Q: Which surface of the target does this binder cover? The target is a lipoyl-binding domain-containing protein from Bacillaceae, possibly just one domain of it, and the design is an 87-residue minibinder.

Target sequence: MTALVENSASPCYAISTKIQKVTSPYYGIVEKILVESTSHIYEWEPLFLIKTLTGEYKTVAVAVSGYITSLEVKQGDLVHFNTPLALLQDDLLVTGSD

Starting binder: SGSEEENAAKLKSIMAEVFKLVEEFKATDDEGEKEEIRAELKVLLNQAKAVVKNMSDEAKDAFKQLVAMIGEITGMEEELADVLADS

Predicted complex (target, then binder):
């Protein structure tokens, strides 16, 4: 594989963002929404609490950090597998906070 | 018990169809379709009730909450009152 030569002239402020969909892995009811629209979230931060069909409480979290750009559900809503819960804009600058 | 996993799976199967119908109900403006969906929901929720009667108190409470929410979404609060009742 040929070594890539980075061109240092362009990239200092080129920003590319992606919108990701947070979906429910559970059937149940939205028991609690733990974030607000525009909230910054961290990796594996609990975002939603779902009361499942067996009465168990499960959290929804994601492996990325970013900003909630919209909430797609409200408390008391019915959810099923893959119901959209939120839209997330992931962080452009993952700091790698050690 | 050895039937807890079977009951949970059976309940999940019935409720997957219920949730599909609730989504269809919300997507339509046709009152004829809405009435058909209401009738199907009542049948399925009575089937789910029969499964839930053999499950934990926590599952029974979750089911009652689900039925109440479905009734509110679909305008079936009166029709589903007998599903919520322990008769």

A: It covers a patch of strands and loops carrying the target's Tyr27, Ile29, Leu53 and Leu78, along with the more polar Lys51, Thr54 and His80. The binder meets this surface with helices 1 and 3. All structures here are computed, so every effect on binding is a prediction rather than a measurement.

Q: What does L11M, in the binder's helix 1, do?

A: It makes a far poorer predicted binder. Leu11 rests against the target's Leu53, whereas the Met11 variant has no reliable placement on the target, so its contacts cannot be read. Methionine is also hydrophobic, but its flexible, unbranched chain may fill the space less firmly. The starting design remains the baseline, meaning the best so far.

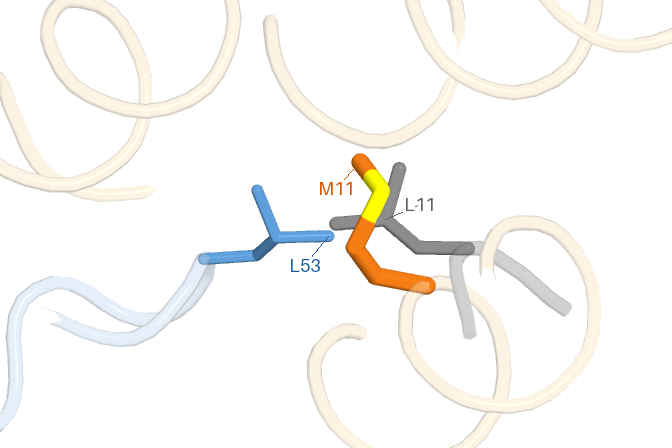
L11M beside the target's Leu53, with the old side chain in gray, the new one in orange and the target in blue. Here and below, any dashes link polar atoms that lie close in one sampled model; the description keeps to bonds found in a majority of the models.

Q: What about L66V, in helix 3?

A: This variant is a better predicted binder and becomes the baseline. Leu66 touches the target's Ile29, while Val66 meets both Ile29 and Leu78. Elsewhere, binder Glu23 gains contact with target His80, binder Lys12 leaves Leu53, and the hydrogen bonds from binder Ala59 to Thr54 and Gln65 to Lys51 drop out. The smaller side chain may let the helix settle differently, in a way that outweighs those losses.

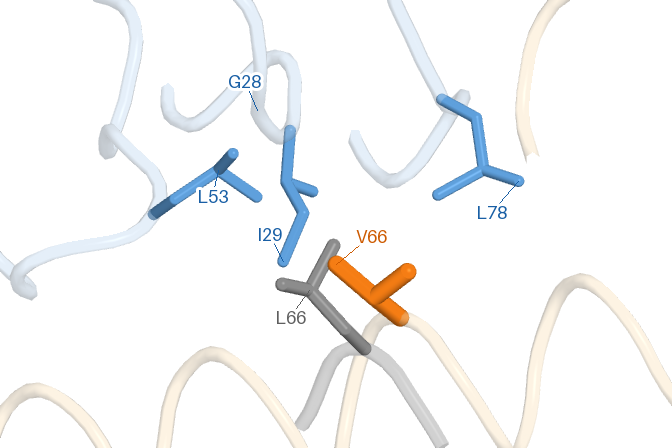
L66V among the target's Gly28, Ile29, Leu53 and Leu78.

Q: And M69K, a turn further along?

A: The result is a better predicted binder, so M69K is carried forward with L66V. Met69 lies against the target's Leu78. Lys69 keeps that contact and adds a salt bridge to the target's Asp77. Lysine plausibly suits the spot because its hydrocarbon stem can cover the leucine while its charged tip reaches the acid.

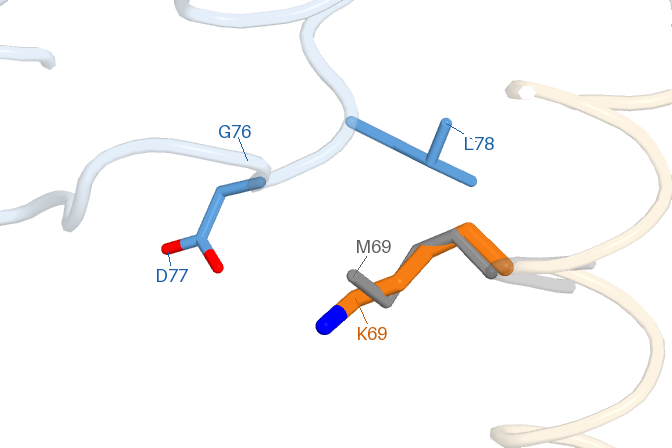
M69K with the target's Gly76, Asp77 and Leu78.

Q: How does E58G fare?

A: It is about as good a predicted binder as the baseline, which stays. Glu58, early in helix 3, only grazes the target's Thr54 and Gly55, and glycine does likewise. The acidic side chain seems to contribute little.

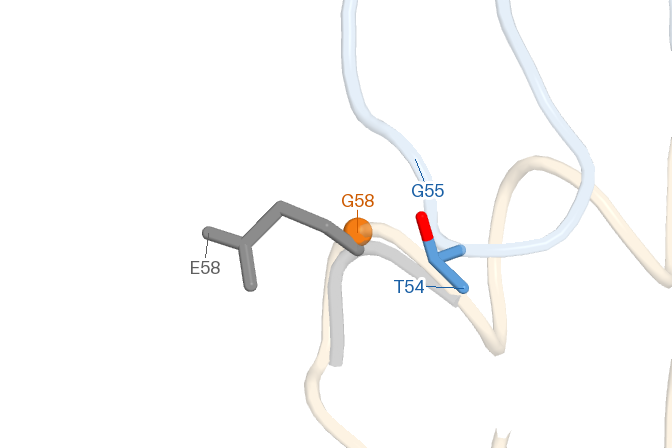
E58G near the target's Thr54 and Gly55.

Q: What happens with V66W?

A: Tryptophan gives a much poorer predicted binder, and valine stays. Val66 contacts the target's Ile29 and Leu78; Trp66 keeps Ile29 but trades Leu78 for Leu53. The large ring probably keeps helix 3 from seating well, which fits with valine also outperforming leucine here.

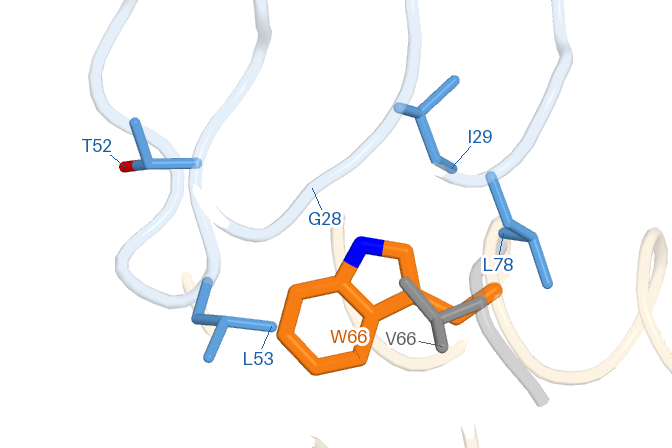
V66W amid target residues including Ile29, Leu53 and Leu78.

Q: What does A59N do in helix 3?

A: That variant is a far poorer predicted binder and is set aside. In the current baseline, Ala59 sits against the target's Thr54, and the hydrogen bond between their backbones is present again. With Asn59, no dependable bound arrangement emerges. Such a close approach of backbones may leave little room for a larger side chain.

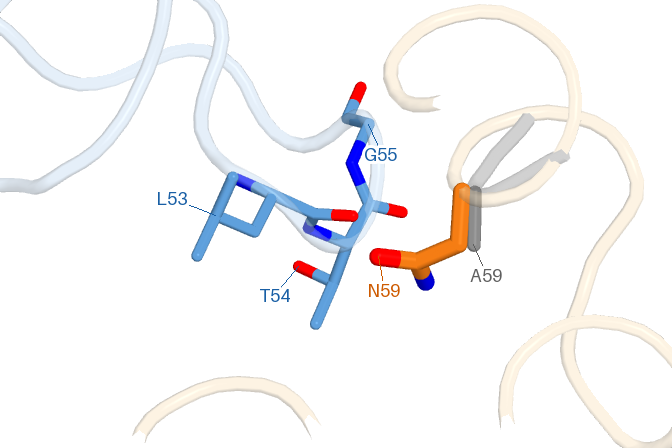
A59N, overlaid on the baseline's pose, with the target's Leu53, Thr54 and Gly55.

Q: And K69F?

A: A far poorer predicted binder results, so Lys69 is retained. Lysine pairs with the target's Asp77 and leans on Leu78, while the phenylalanine variant's position on the target is uncertain. Phenylalanine cannot form the salt bridge, but neither can the methionine that this site accommodates, so the ring's rigid bulk may also be at fault.

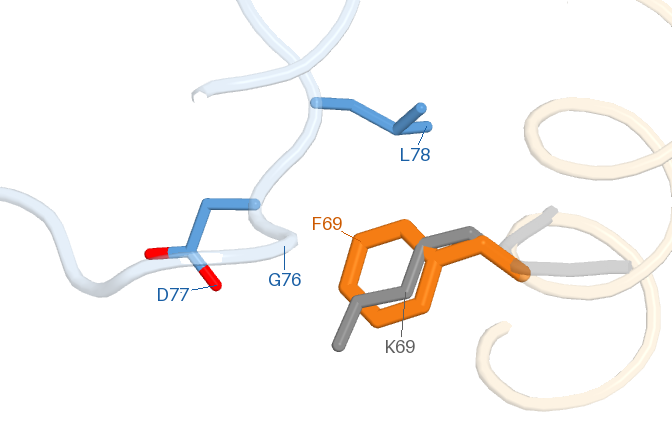
K69F, superimposed on the baseline's pose, with the target's Gly76, Asp77 and Leu78.

Q: How about Q65E, also in helix 3?

A: It is neither a better nor a poorer predicted binder, and Gln65 stays. Both residues touch the target's Ile29. Glu65 forms a salt bridge with target Lys51, but binder Asp61 loses its own bridge to that lysine, and the new negative charge lies near target Glu31. The gain and the costs appear to cancel.

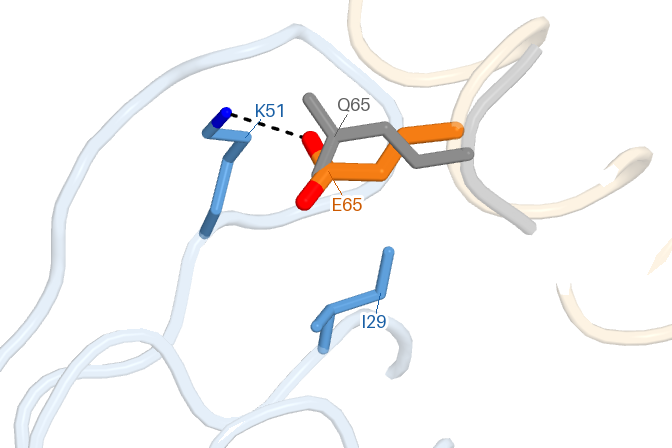
Q65E beside the target's Ile29 and Lys51.

Q: What comes of K12L, in helix 1?

A: Leucine makes a better predicted binder, and K12L joins L66V and M69K in the baseline. Lys12 and Leu12 both lie against the target's Tyr27, so the contacts alone do not explain the gain. Leucine may offer the aromatic ring a better nonpolar surface without bringing a charge into the interface.

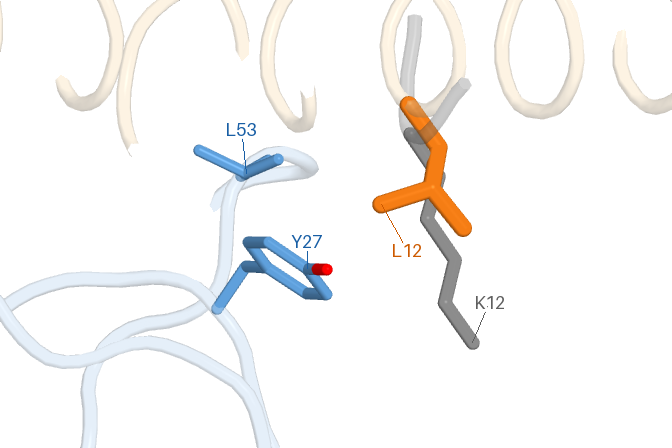
K12L with the target's Tyr27 and Leu53.

Q: What is the effect of A59Y?

A: This is a much poorer predicted binder, so alanine remains. Tyr59 touches the target's Leu53 and Thr54 but lacks alanine's backbone hydrogen bond to Thr54. Binder Leu11 also loses Leu53, although binder Lys69 gains packing against Asp77. As with asparagine, the likely trouble is size: a bigger residue may hold the backbones apart.

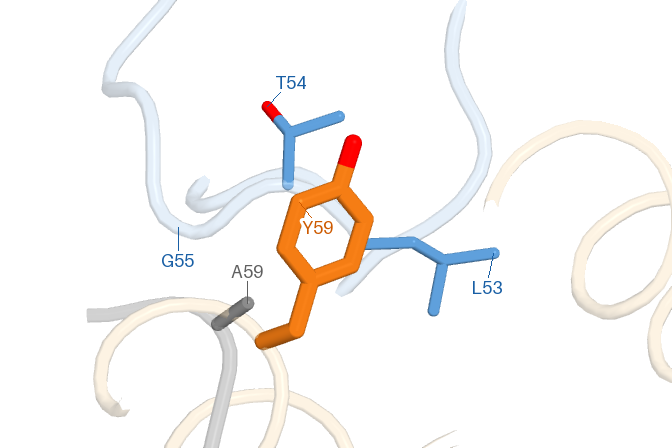
A59Y next to the target's Leu53, Thr54 and Gly55.

Q: And reversing a charge with E58K?

A: The variant is a comparable predicted binder and is not kept. Glu58 skims the target's Thr54 and Gly55, whereas Lys58 rests more fully on Gly55. Since glutamate, glycine and lysine all fare alike, this edge position looks tolerant.

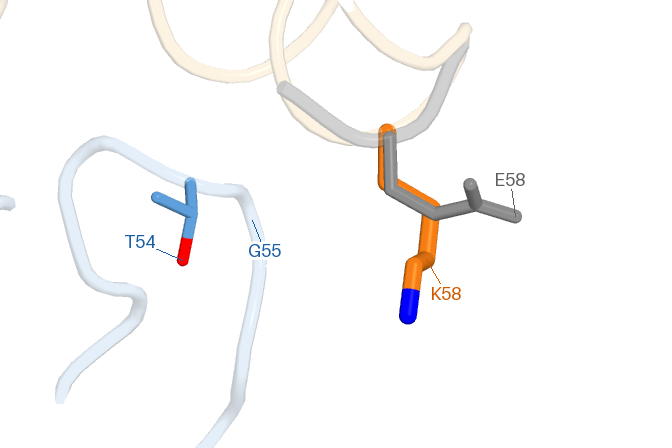
E58K alongside the target's Thr54 and Gly55.

Q: What about S56Q, in the loop before helix 3?

A: As a predicted binder it is about level with the baseline, which stands. Ser56 brushes the target's Thr54, and Gln56 has no consistent contact with the target. That faint touch is apparently dispensable.

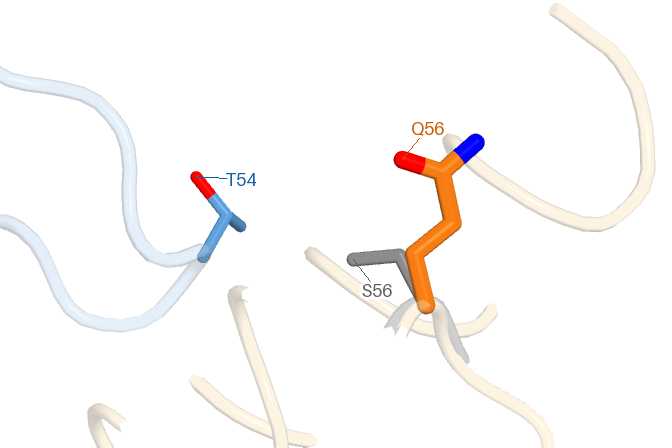
S56Q near the target's Thr54.

Q: How does V66W fare now that the baseline carries Leu12?

A: Once again it is a far poorer predicted binder, and Val66 stays. This time Trp66 keeps both of valine's target partners, Ile29 and Leu78, and adds Leu53, while binder Glu58 gains contact with Gly55. Losing Leu78 therefore cannot explain both tryptophan results. Excess bulk is the likelier shared cause, and touching more residues need not mean fitting better.

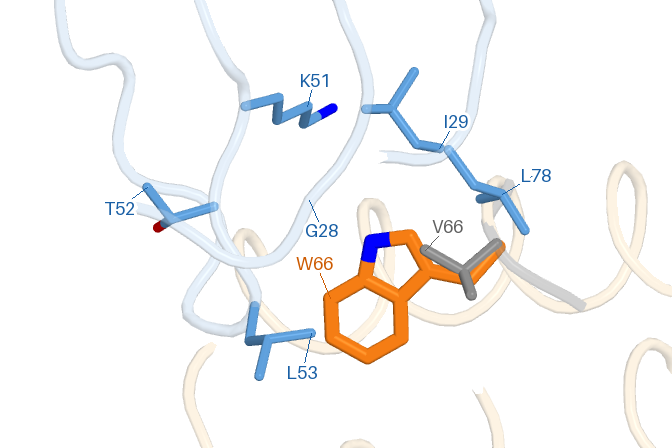
V66W in the Leu12 design, with target residues including Ile29, Leu53 and Leu78.

Q: What does E33K do in helix 2?

A: It yields an essentially equivalent predicted binder, leaving the baseline unchanged. Neither Glu33 nor Lys33 makes a lasting contact with the target, which probably explains why the charge matters so little.

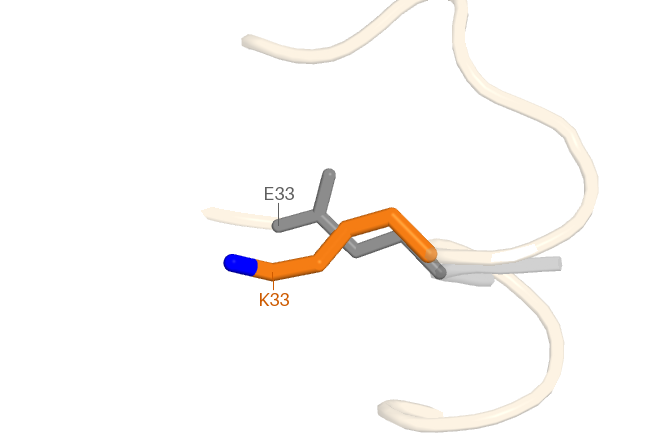
E33K on the binder, with no target residue near enough to be drawn.

Q: And M55T, in the binder's loop before helix 3?

A: Threonine makes this a far poorer predicted binder, so it is dropped. Met55 only just reaches the target's Thr54, and Thr55 has no stable target contact. That seems too small a difference for so large an effect, but binder Leu11 also loses the target's Leu53. Methionine may support the binder's own packing and so help position its interface residues.

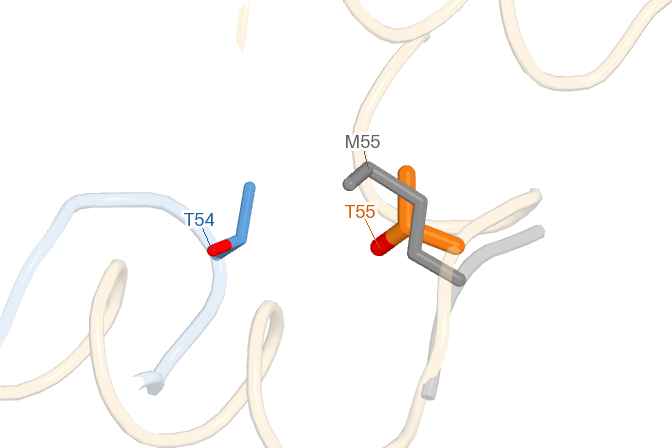
M55T with the target's Thr54.

Q: What happens with L12P?

A: The variant is a much poorer predicted binder, and Leu12 is kept. Pro12 loses leucine's contact with the target's Tyr27, and neighboring Leu11 comes off target Leu53, though binder Glu58 gains contact with Gly55. Proline lacks the backbone amide hydrogen that a helix uses, so it probably distorts helix 1.

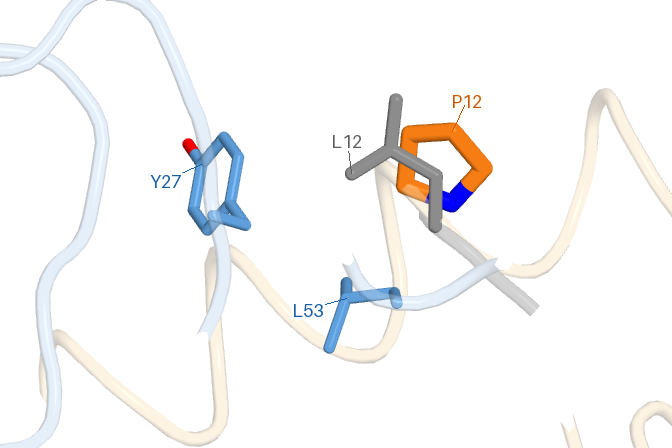
L12P near the target's Tyr27 and Leu53.

Q: How about M15F, in the same helix?

A: It is a poorer predicted binder, so Met15 stays. Both side chains lie against the target's Leu53, and binder Glu58 picks up Gly55, so the contacts offer no clear reason. A rigid ring may adapt to the leucine less well than methionine does.

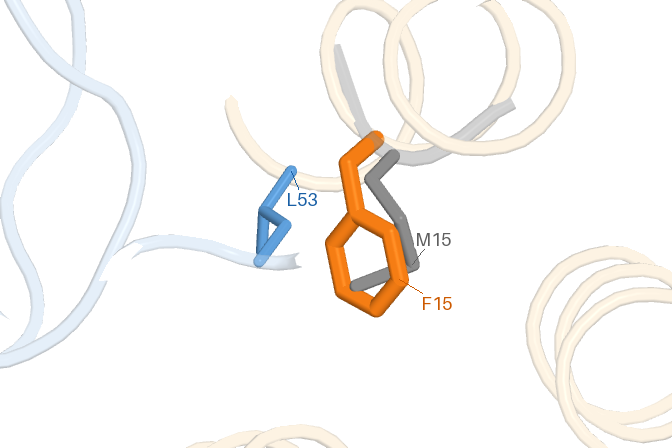
M15F beside the target's Leu53.

Q: Which design ranks highest overall?

A: The one carrying K12L+L66V+M69K, a far better predicted binder than the start, with a confidently modeled interface.

Its sequence is: SGSEEENAAKLLSIMAEVFKLVEEFKATDDEGEKEEIRAELKVLLNQAKAVVKNMSDEAKDAFKQVVAKIGEITGMEEELADVLADS

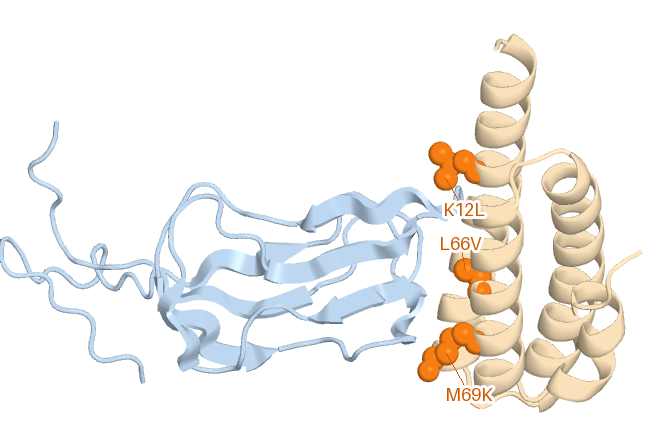
The whole final complex, with the target in pale blue, the binder in pale orange and the K12L+L66V+M69K side chains as orange spheres.

Q: What does this target want from a binder?

A: The predictions favor closely fitted nonpolar side chains. On binder helix 1, Leu11 and Met15 cover the target's Leu53, while Leu12 and Ala16 cover Tyr27. Binder Phe19 spans Tyr27, Leu78, Val79 and His80, and binder Glu23 meets His80, though no variant tests positions 16, 19 or 23.

On helix 3, they favor a small Ala59, whose backbone bonds to the target's Thr54, and a compact Val66 against Ile29 and Leu78. Binder Asp61 and Ala62 meet target Lys51, and binder Gln65 touches Ile29. Position 69 does best with a long, flexible lysine over target Leu78. Its salt bridge to Asp77 appears in earlier baselines but is not evident in the final model, so that pairing is less certain.

They disfavor larger residues at binder position 59, aromatic rings at 15, 66 and 69, methionine at 11, proline at 12 and threonine in place of Met55. The changes at 33, 56, 58 and 65 make little predicted difference. Across this patch, the models favor fit over added bulk.